Client: The target is a YcxB-like C-terminal domain-containing protein from Clostridia, possibly just one domain of it. Its sequence: MMEPVYYMEYSESFKIVNEMYTALYKYRNTKAWGPFKVQDIRTKAYEEARKRWAELKRISRKERTVKVSFCEDGFTCVTGDVTQEFSYGEIECICETDTTLALVADKRRKKEGFIALKKGSVKGKNLADLKEFLLKKCTKAGGSIQYL

The starting design, a 65-residue minibinder: GLRDFVRSREFRRALRRFRRYLRRYGRRSRFSRRHLIRRFAAALYYQYPDVLEDDDPEALEAVVA

This is the structural model for those sequences.
């Protein structure tokens, strides 16, 4: 059984869901600037987060707990009984906001290829070490983390 | 929490400005009243994320409406 090198765990909340959709829409609109476009991003993210939270608030905290295991060979994201497996080689971009670290597996900027992670949820090790590890493992990401 | 936040000076000032905006420009806006309320709430969640953590967005919108 492989032990993860890094581990993240957090329970979803409306705040977290809203922050992650905000990161997604910022990523989709990286050329967007100006007050009106920023406000549109926040409102669009809020609308999507409301929809997602309406689903999540009906299940227990245990069932909406996200567990991320970063192993040597790849990483997994488990929420309730749903497991998603990823290879580091499919990650094409690493980006971040103040709250969110995102691994992007789809250059076309589709939602399914945007893997949003809560920065403050790293267990037992610091975020800077995780970032360095990911930069070494995600060889397609170009050696830097883009701030959104 | 939401209960304390809606009694705060910061929220009450923001709400007064928003309601004045709705009175002066709401009929002329291309956006629905519901959309404008959600824009206001979204900005509050952005500006006060730690205060509003774990609160239901529908509850805040009901206070604003």
């Amino acid at each position: 059984m492989m032990e993860p090198v890094y581990y993240m765990e957090y329970s979803e909340s409306f705040k977290i869901v809203n922050e992650m959709y905000t990161a997604l829409y910022k990523y989709r609109n990286t050329k967007a600037w100006g007050p009106f476009k920023v406000q549109d991003i926040r409102t669009k993210a809020y609308e999507e987060a409301r929809k997602r939270w309406a689903e999540l608030k009906r299940i227990s905290r245990k069932e909406r707990t996200v567990k991320v295991s970063f192993c040597e060979d790849g990483f997994t994201c488990v929420t309730g009984d749903v497991t998603q497996e990823f290879s580091y080689g499919e990650i094409e971009c690493i980006c971040e906001t103040d709250t969110t670290l995102a691994l992007v597996a789809d250059k076309r900027r589709k939602k399914e290829g945007f893997i949003a992670l809560k920065k403050g949820s790293v267990k037992g090790k610091n975020l800077a070490d995780l970032k360095e590890f990911l930069l070494k493992k995600c060889t397609k990401a170009g050696g830097s983390i883009q701030y959104l | 929490g939401l209960r304390d936040f809606v009694r705060s000076r910061e929220f009450r000032r923001a709400l007064r400005r928003f309601r004045r905006y709705l009175r002066r420009y709401g009929r002329r806006s291309r956006f629905s009243r519901r959309h404008l309320i959600r824009r206001f709430a979204a900005a509050l969640y952005y500006q006060y994320p730690d205060v509003l953590e774990d609160d239901d967005p529908e509850a805040l919108e009901a206070v604003v409406a």

What is the site like?

Consultant: It is a helical surface with aromatic residues, including the target's F14 and Y46, among charged ones such as K15, R42, R50 and K57. Every structure and outcome here is computed, with no experiment to back it. Each round makes substitutions in the template, the best binder so far, and is compared with it.

Client: Take A42→L first. The binder's alanine, in helix 3, rests against the target's Y46.

Consultant: The variant is predicted to bind far worse, and no reliable pose emerges. Leucine probably needs more room than this spot offers.

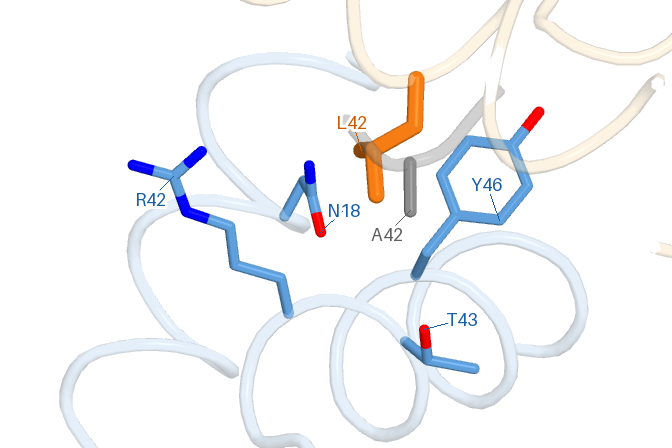
A42→L near the target's N18, R42, T43 and Y46, with the old side chain gray, the new one orange and target residues blue. Throughout, dashed lines are the polar contacts of just the one model drawn; the text goes by what most predictions agree on, which may be fewer bonds.

Client: What about E53→D with E61→A? The binder's E53 forms a salt bridge with the target's K15, while E61 hydrogen-bonds to target Y46, pairs with R50 and touches both.

Consultant: The modelled interface deteriorates sharply, leaving no dependable pose. One acid is shortened and the other removed, so either could be responsible.

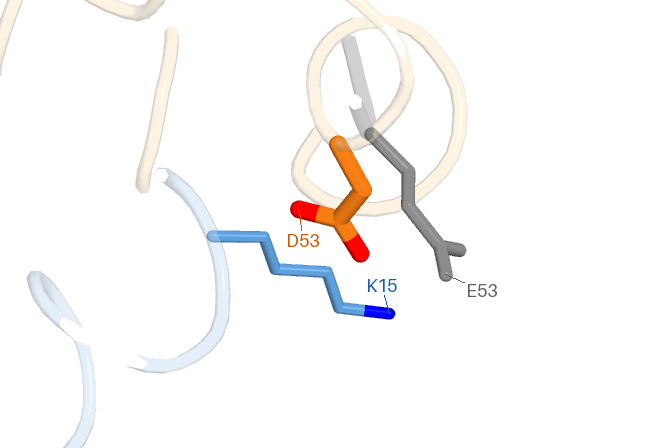
E53→D beside the target's K15, overlaid on the template's pose.

Client: And P49→E with D50→N? In the binder's loop, the proline grazes the target's K15 and the aspartate pairs with its charge.

Consultant: Predicted binding is much worse, with the binder's placement uncertain. Losing proline may loosen the loop, and asparagine cannot form a salt bridge, but the effects are not separated here.

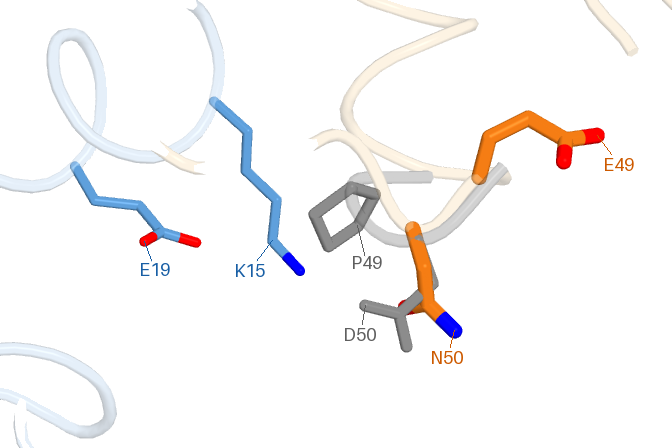
P49→E and D50→N near the target's K15 and E19, overlaid on the template's pose.

Client: Next is A42→D with Y45→K. Both original residues touch the target's Y46, and the tyrosine also meets its F14.

Consultant: This pair is predicted to bind far worse and finds no convincing pose. Burying charges against aromatic rings is probably costly.

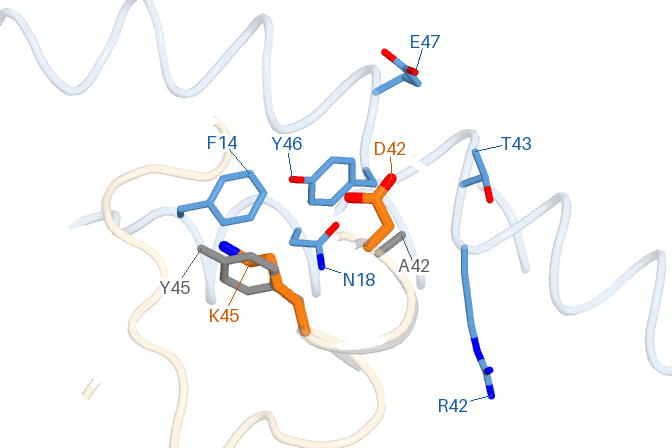
A42→D and Y45→K among the target's F14, N18, R42, T43, Y46 and E47, overlaid on the template's pose.

Client: How do P49→Q and E61→Y fare? The proline skims the target's K15, and the glutamate holds its Y46 and R50.

Consultant: The modelled interface deteriorates. Glutamine makes no lasting contact, and the new tyrosine only leans on target R50. The binder's R39 gains a salt bridge to target D40, but those from binder positions 53 and 61 disappear, which may outweigh it.

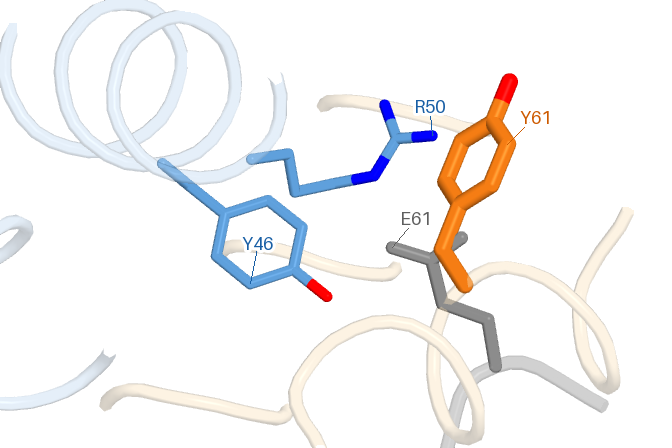
E61→Y with the target's Y46 and R50.

Client: Then R39→Y with E53→K? The arginine lies against the target's T43, and the glutamate pairs with its K15.

Consultant: That design is predicted to bind worse. The tyrosine touches target Q39 and T43, with a backbone hydrogen bond to Q39. The lysine still meets target K15, but like charges replace a salt bridge, a plausible penalty.

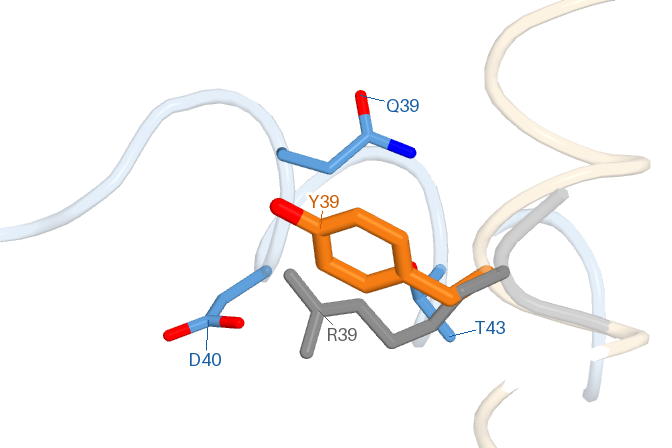
R39→Y with the target's Q39, D40 and T43.

Client: Consider Y46→N with E61→Y. The binder's own Y46 sits against the target's R42, and E61 engages the target's Y46 and R50.

Consultant: The modelled interface deteriorates badly, and no pose is trustworthy. Giving up both a ring against arginine and a salt bridge may be too much.

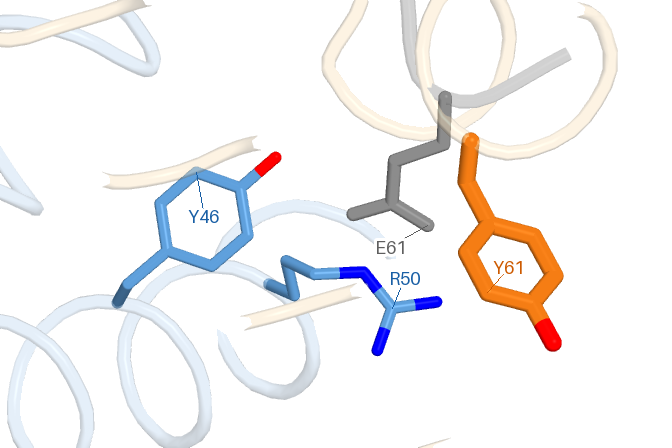
E61→Y near the target's Y46 and R50.

Client: What happens with A41→I and Y46→H? The alanine touches the target's Y46, and the binder's tyrosine rests on target R42.

Consultant: The modelled interface improves, and this becomes the template. Isoleucine keeps the contact with target Y46, while histidine stays against R42 and adds a hydrogen bond to it. The binder's R39 also pairs with target D40. Extra nonpolar surface and the new polar bonds could each contribute.

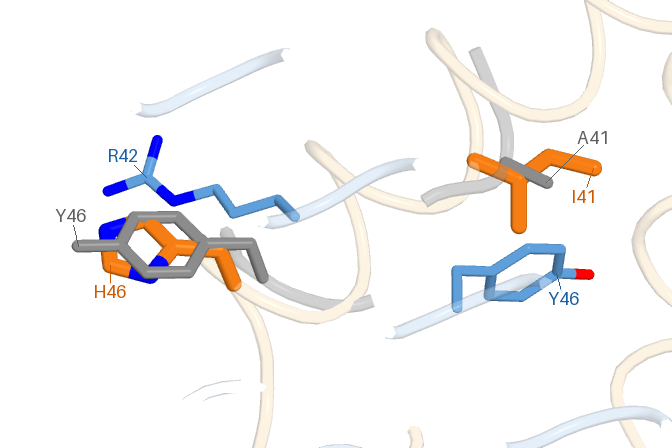
Y46→H and A41→I with the target's R42 and Y46.

Client: Now P49→G with E61→S. The proline brushes the target's K15 and E19, and the glutamate bonds to its Y46 and R50.

Consultant: The result is predicted to bind much worse. Glycine just grazes target K15, serine hardly reaches target Y46, and the binder's P57 leaves target R50. Serine seems too short to stand in for glutamate, and glycine may slacken the loop.

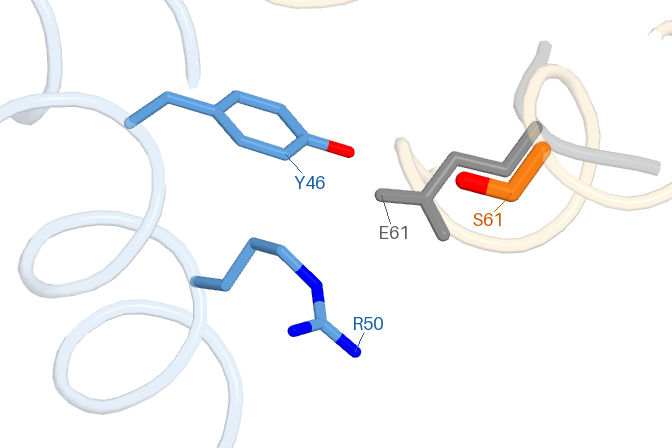
E61→S with the target's Y46 and R50.

Client: How about A43→Y with D56→L? The alanine is only just in reach of the target's Q39, and the aspartate pairs with its K57.

Consultant: Here the modelled interface deteriorates. Tyrosine merely skims target Q39 and R42, and leucine has no stable partner. New contacts elsewhere, with target F36 and D40, apparently fail to offset the lost salt bridge.

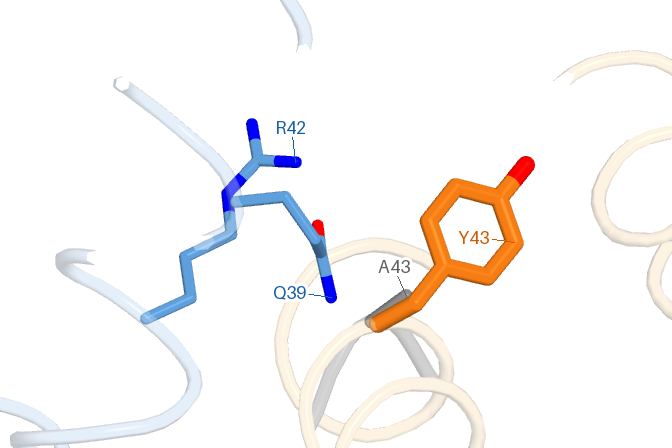
A43→Y with the target's Q39 and R42.

Client: And H35→N with E61→H? The old histidine lightly touches the target's T43 and E47, while the glutamate holds its Y46 and R50.

Consultant: This one is predicted to bind worse. Asparagine grazes only target T43. The new histidine keeps the hydrogen bond and packing but not the salt bridge, suggesting that charge matters at 61. The binder's R38 also trades target Y46 for E47, complicating the picture.

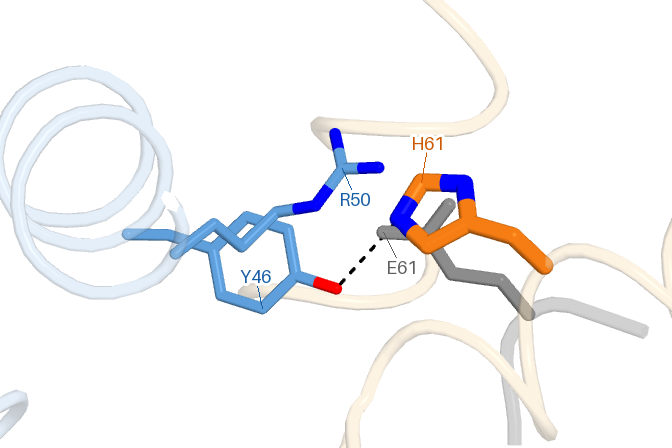
E61→H with the target's Y46 and R50.

Client: Take R39→Y with E61→W. In this template the arginine contacts the target's Q39 and pairs with D40, and the glutamate bonds to target Y46 and R50.

Consultant: Predicted binding is far worse, without a credible pose. Two salt-bridging residues give way to bulky rings, which probably cannot satisfy those charged partners.

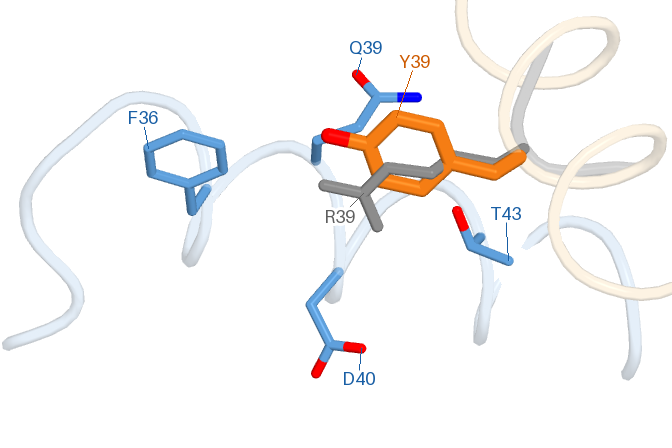
R39→Y near the target's F36, Q39, D40 and T43.

Client: What of E53→D with P57→V? The glutamate pairs with the target's K15, and the proline nestles among its F14, Y46, R50 and W53.

Consultant: The modelled interface deteriorates greatly. Aspartate no longer holds target K15, valine misses target W53, and the binder's D56 loses its salt bridge to target K57. Proline may help shape the start of helix 4, though the shorter acid could share the blame.

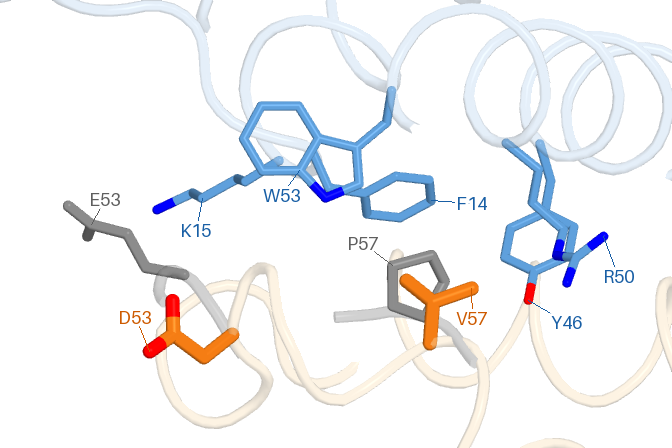
P57→V and E53→D with the target's F14, K15, Y46, R50 and W53.

Client: Next come I41→V and E61→Y. Both original residues touch the target's Y46, and the glutamate also pairs with its R50.

Consultant: Together they are predicted to bind far worse. Valine still meets target Y46, but tyrosine finds no consistent contact. Binder contacts with target F14, R42 and K57 are also lost, so the disturbance appears to spread across the site.

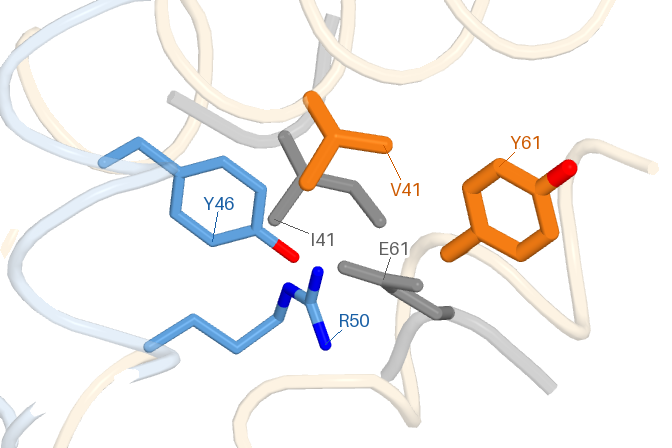
E61→Y and I41→V with the target's Y46 and R50.

Client: What does D50→N do alone? The aspartate forms a salt bridge with the target's K15.

Consultant: Predicted binding is essentially unchanged, and the template keeps its aspartate. Asparagine hydrogen-bonds to the same lysine, which seems sufficient. That casts suspicion on P49→E in the earlier pairing, although the template was different then.

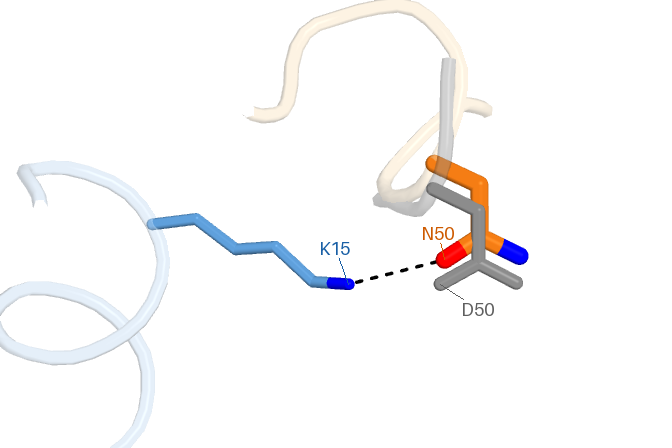
D50→N with the target's K15.

Client: Then L36→A with R38→Y? The leucine has no regular target contact, and the arginine lies against the target's Y46 and R50.

Consultant: The variant is predicted to bind better, so both substitutions enter the template. Alanine likewise makes no regular contact. Tyrosine lies against target Y46, E47 and R50 and hydrogen-bonds to R50, although the binder's P57, E58 and E61 lose some contact with that arginine. Relieving repulsion between two arginines is a likely reason, but L36→A could contribute.

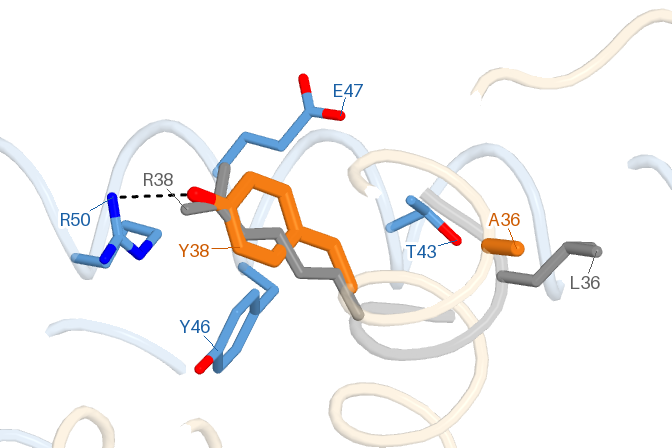
R38→Y and L36→A with the target's T43, Y46, E47 and R50.

Client: How do E58→D and E61→M compare? The binder's E58 now pairs with the target's K57, and E61 bonds to target Y46 and R50.

Consultant: The modelled interface deteriorates. Aspartate switches to target R50, and methionine holds nothing consistently. The shorter acid apparently cannot make up for what the two glutamates supply.

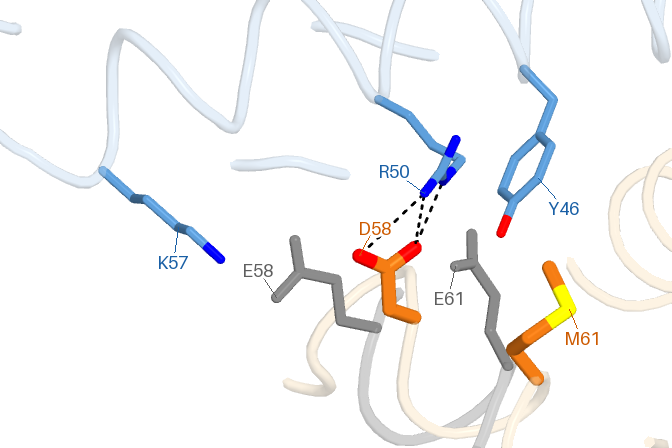
E58→D and E61→M with the target's Y46, R50 and K57.

Client: And D55→V? This loop aspartate only brushes the target's F14.

Consultant: The modelled interface improves, and valine is carried forward. It also scarcely touches target F14, so its own contacts do not explain the gain. The binder's neighboring D56 acquires a hydrogen bond to target W53, hinting that the loop settles differently.

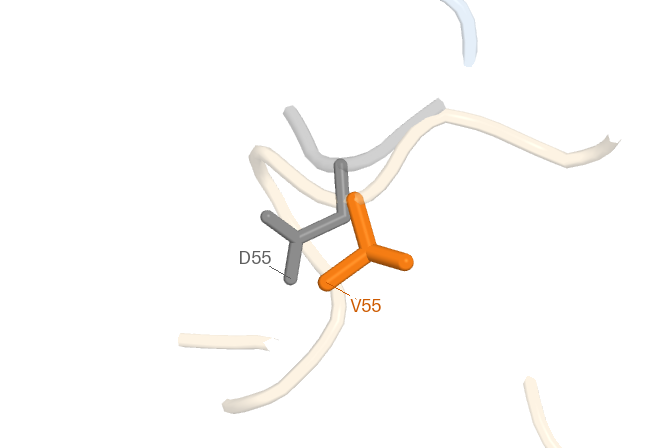
D55→V, with no target residue close enough to be drawn.

Client: What about R27→P with E53→A? The arginine has no persistent target contact, and the glutamate now simply rests against the target's K15.

Consultant: The modelled interface holds about level, so the template stays. Proline makes no lasting contact, alanine still touches target K15, and the binder's D50 loses its salt bridge there. Charge pairing with that lysine seems dispensable in this template.

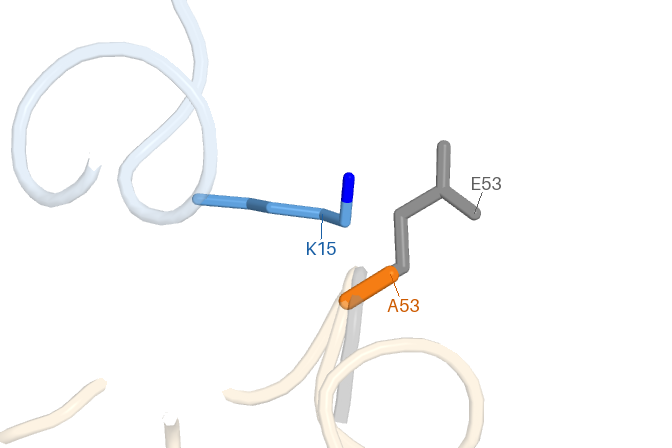
E53→A with the target's K15.

Client: Which design comes out best overall?

Consultant: The one carrying L36→A, R38→Y, A41→I, Y46→H and D55→V. It is predicted to bind far better than the start, with a confidently modelled interface. Its sequence: GLRDFVRSREFRRALRRFRRYLRRYGRRSRFSRRHAIYRFIAALYHQYPDVLEDVDPEALEAVVA

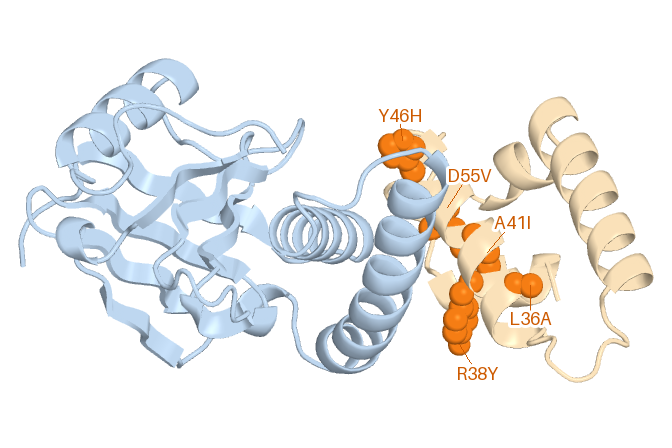
The final complex, with the target pale blue, the binder pale orange and side chains that differ from the start as orange spheres.

Client: So what does this target want from a binder?

Consultant: The predictions favor a close nonpolar fit around the target's Y46 and F14. On the binder, that means isoleucine at 41, a small alanine at 42, an aromatic ring at 45 and proline at 57.

Around that core, they favor partners for the target's charges. Binder Y38 and E61 meet target R50, binder H46 meets target R42, binder R39 pairs with target D40, and binder D56 and E58 pair with target K57. Every variant lacking E61 is predicted to bind worse, though each carries a second substitution. In the loop, valine is preferred to aspartate at 55, while the binder's 50 and 53 tolerate neutral replacements in later templates.

The predictions argue against bulk at binder position 42 and, less cleanly, against charges in the aromatic patch, replacing the prolines at 49 and 57, and positive side chains facing the target's K15 or R50. Most of these preferences come from paired substitutions, so individual roles remain inferences.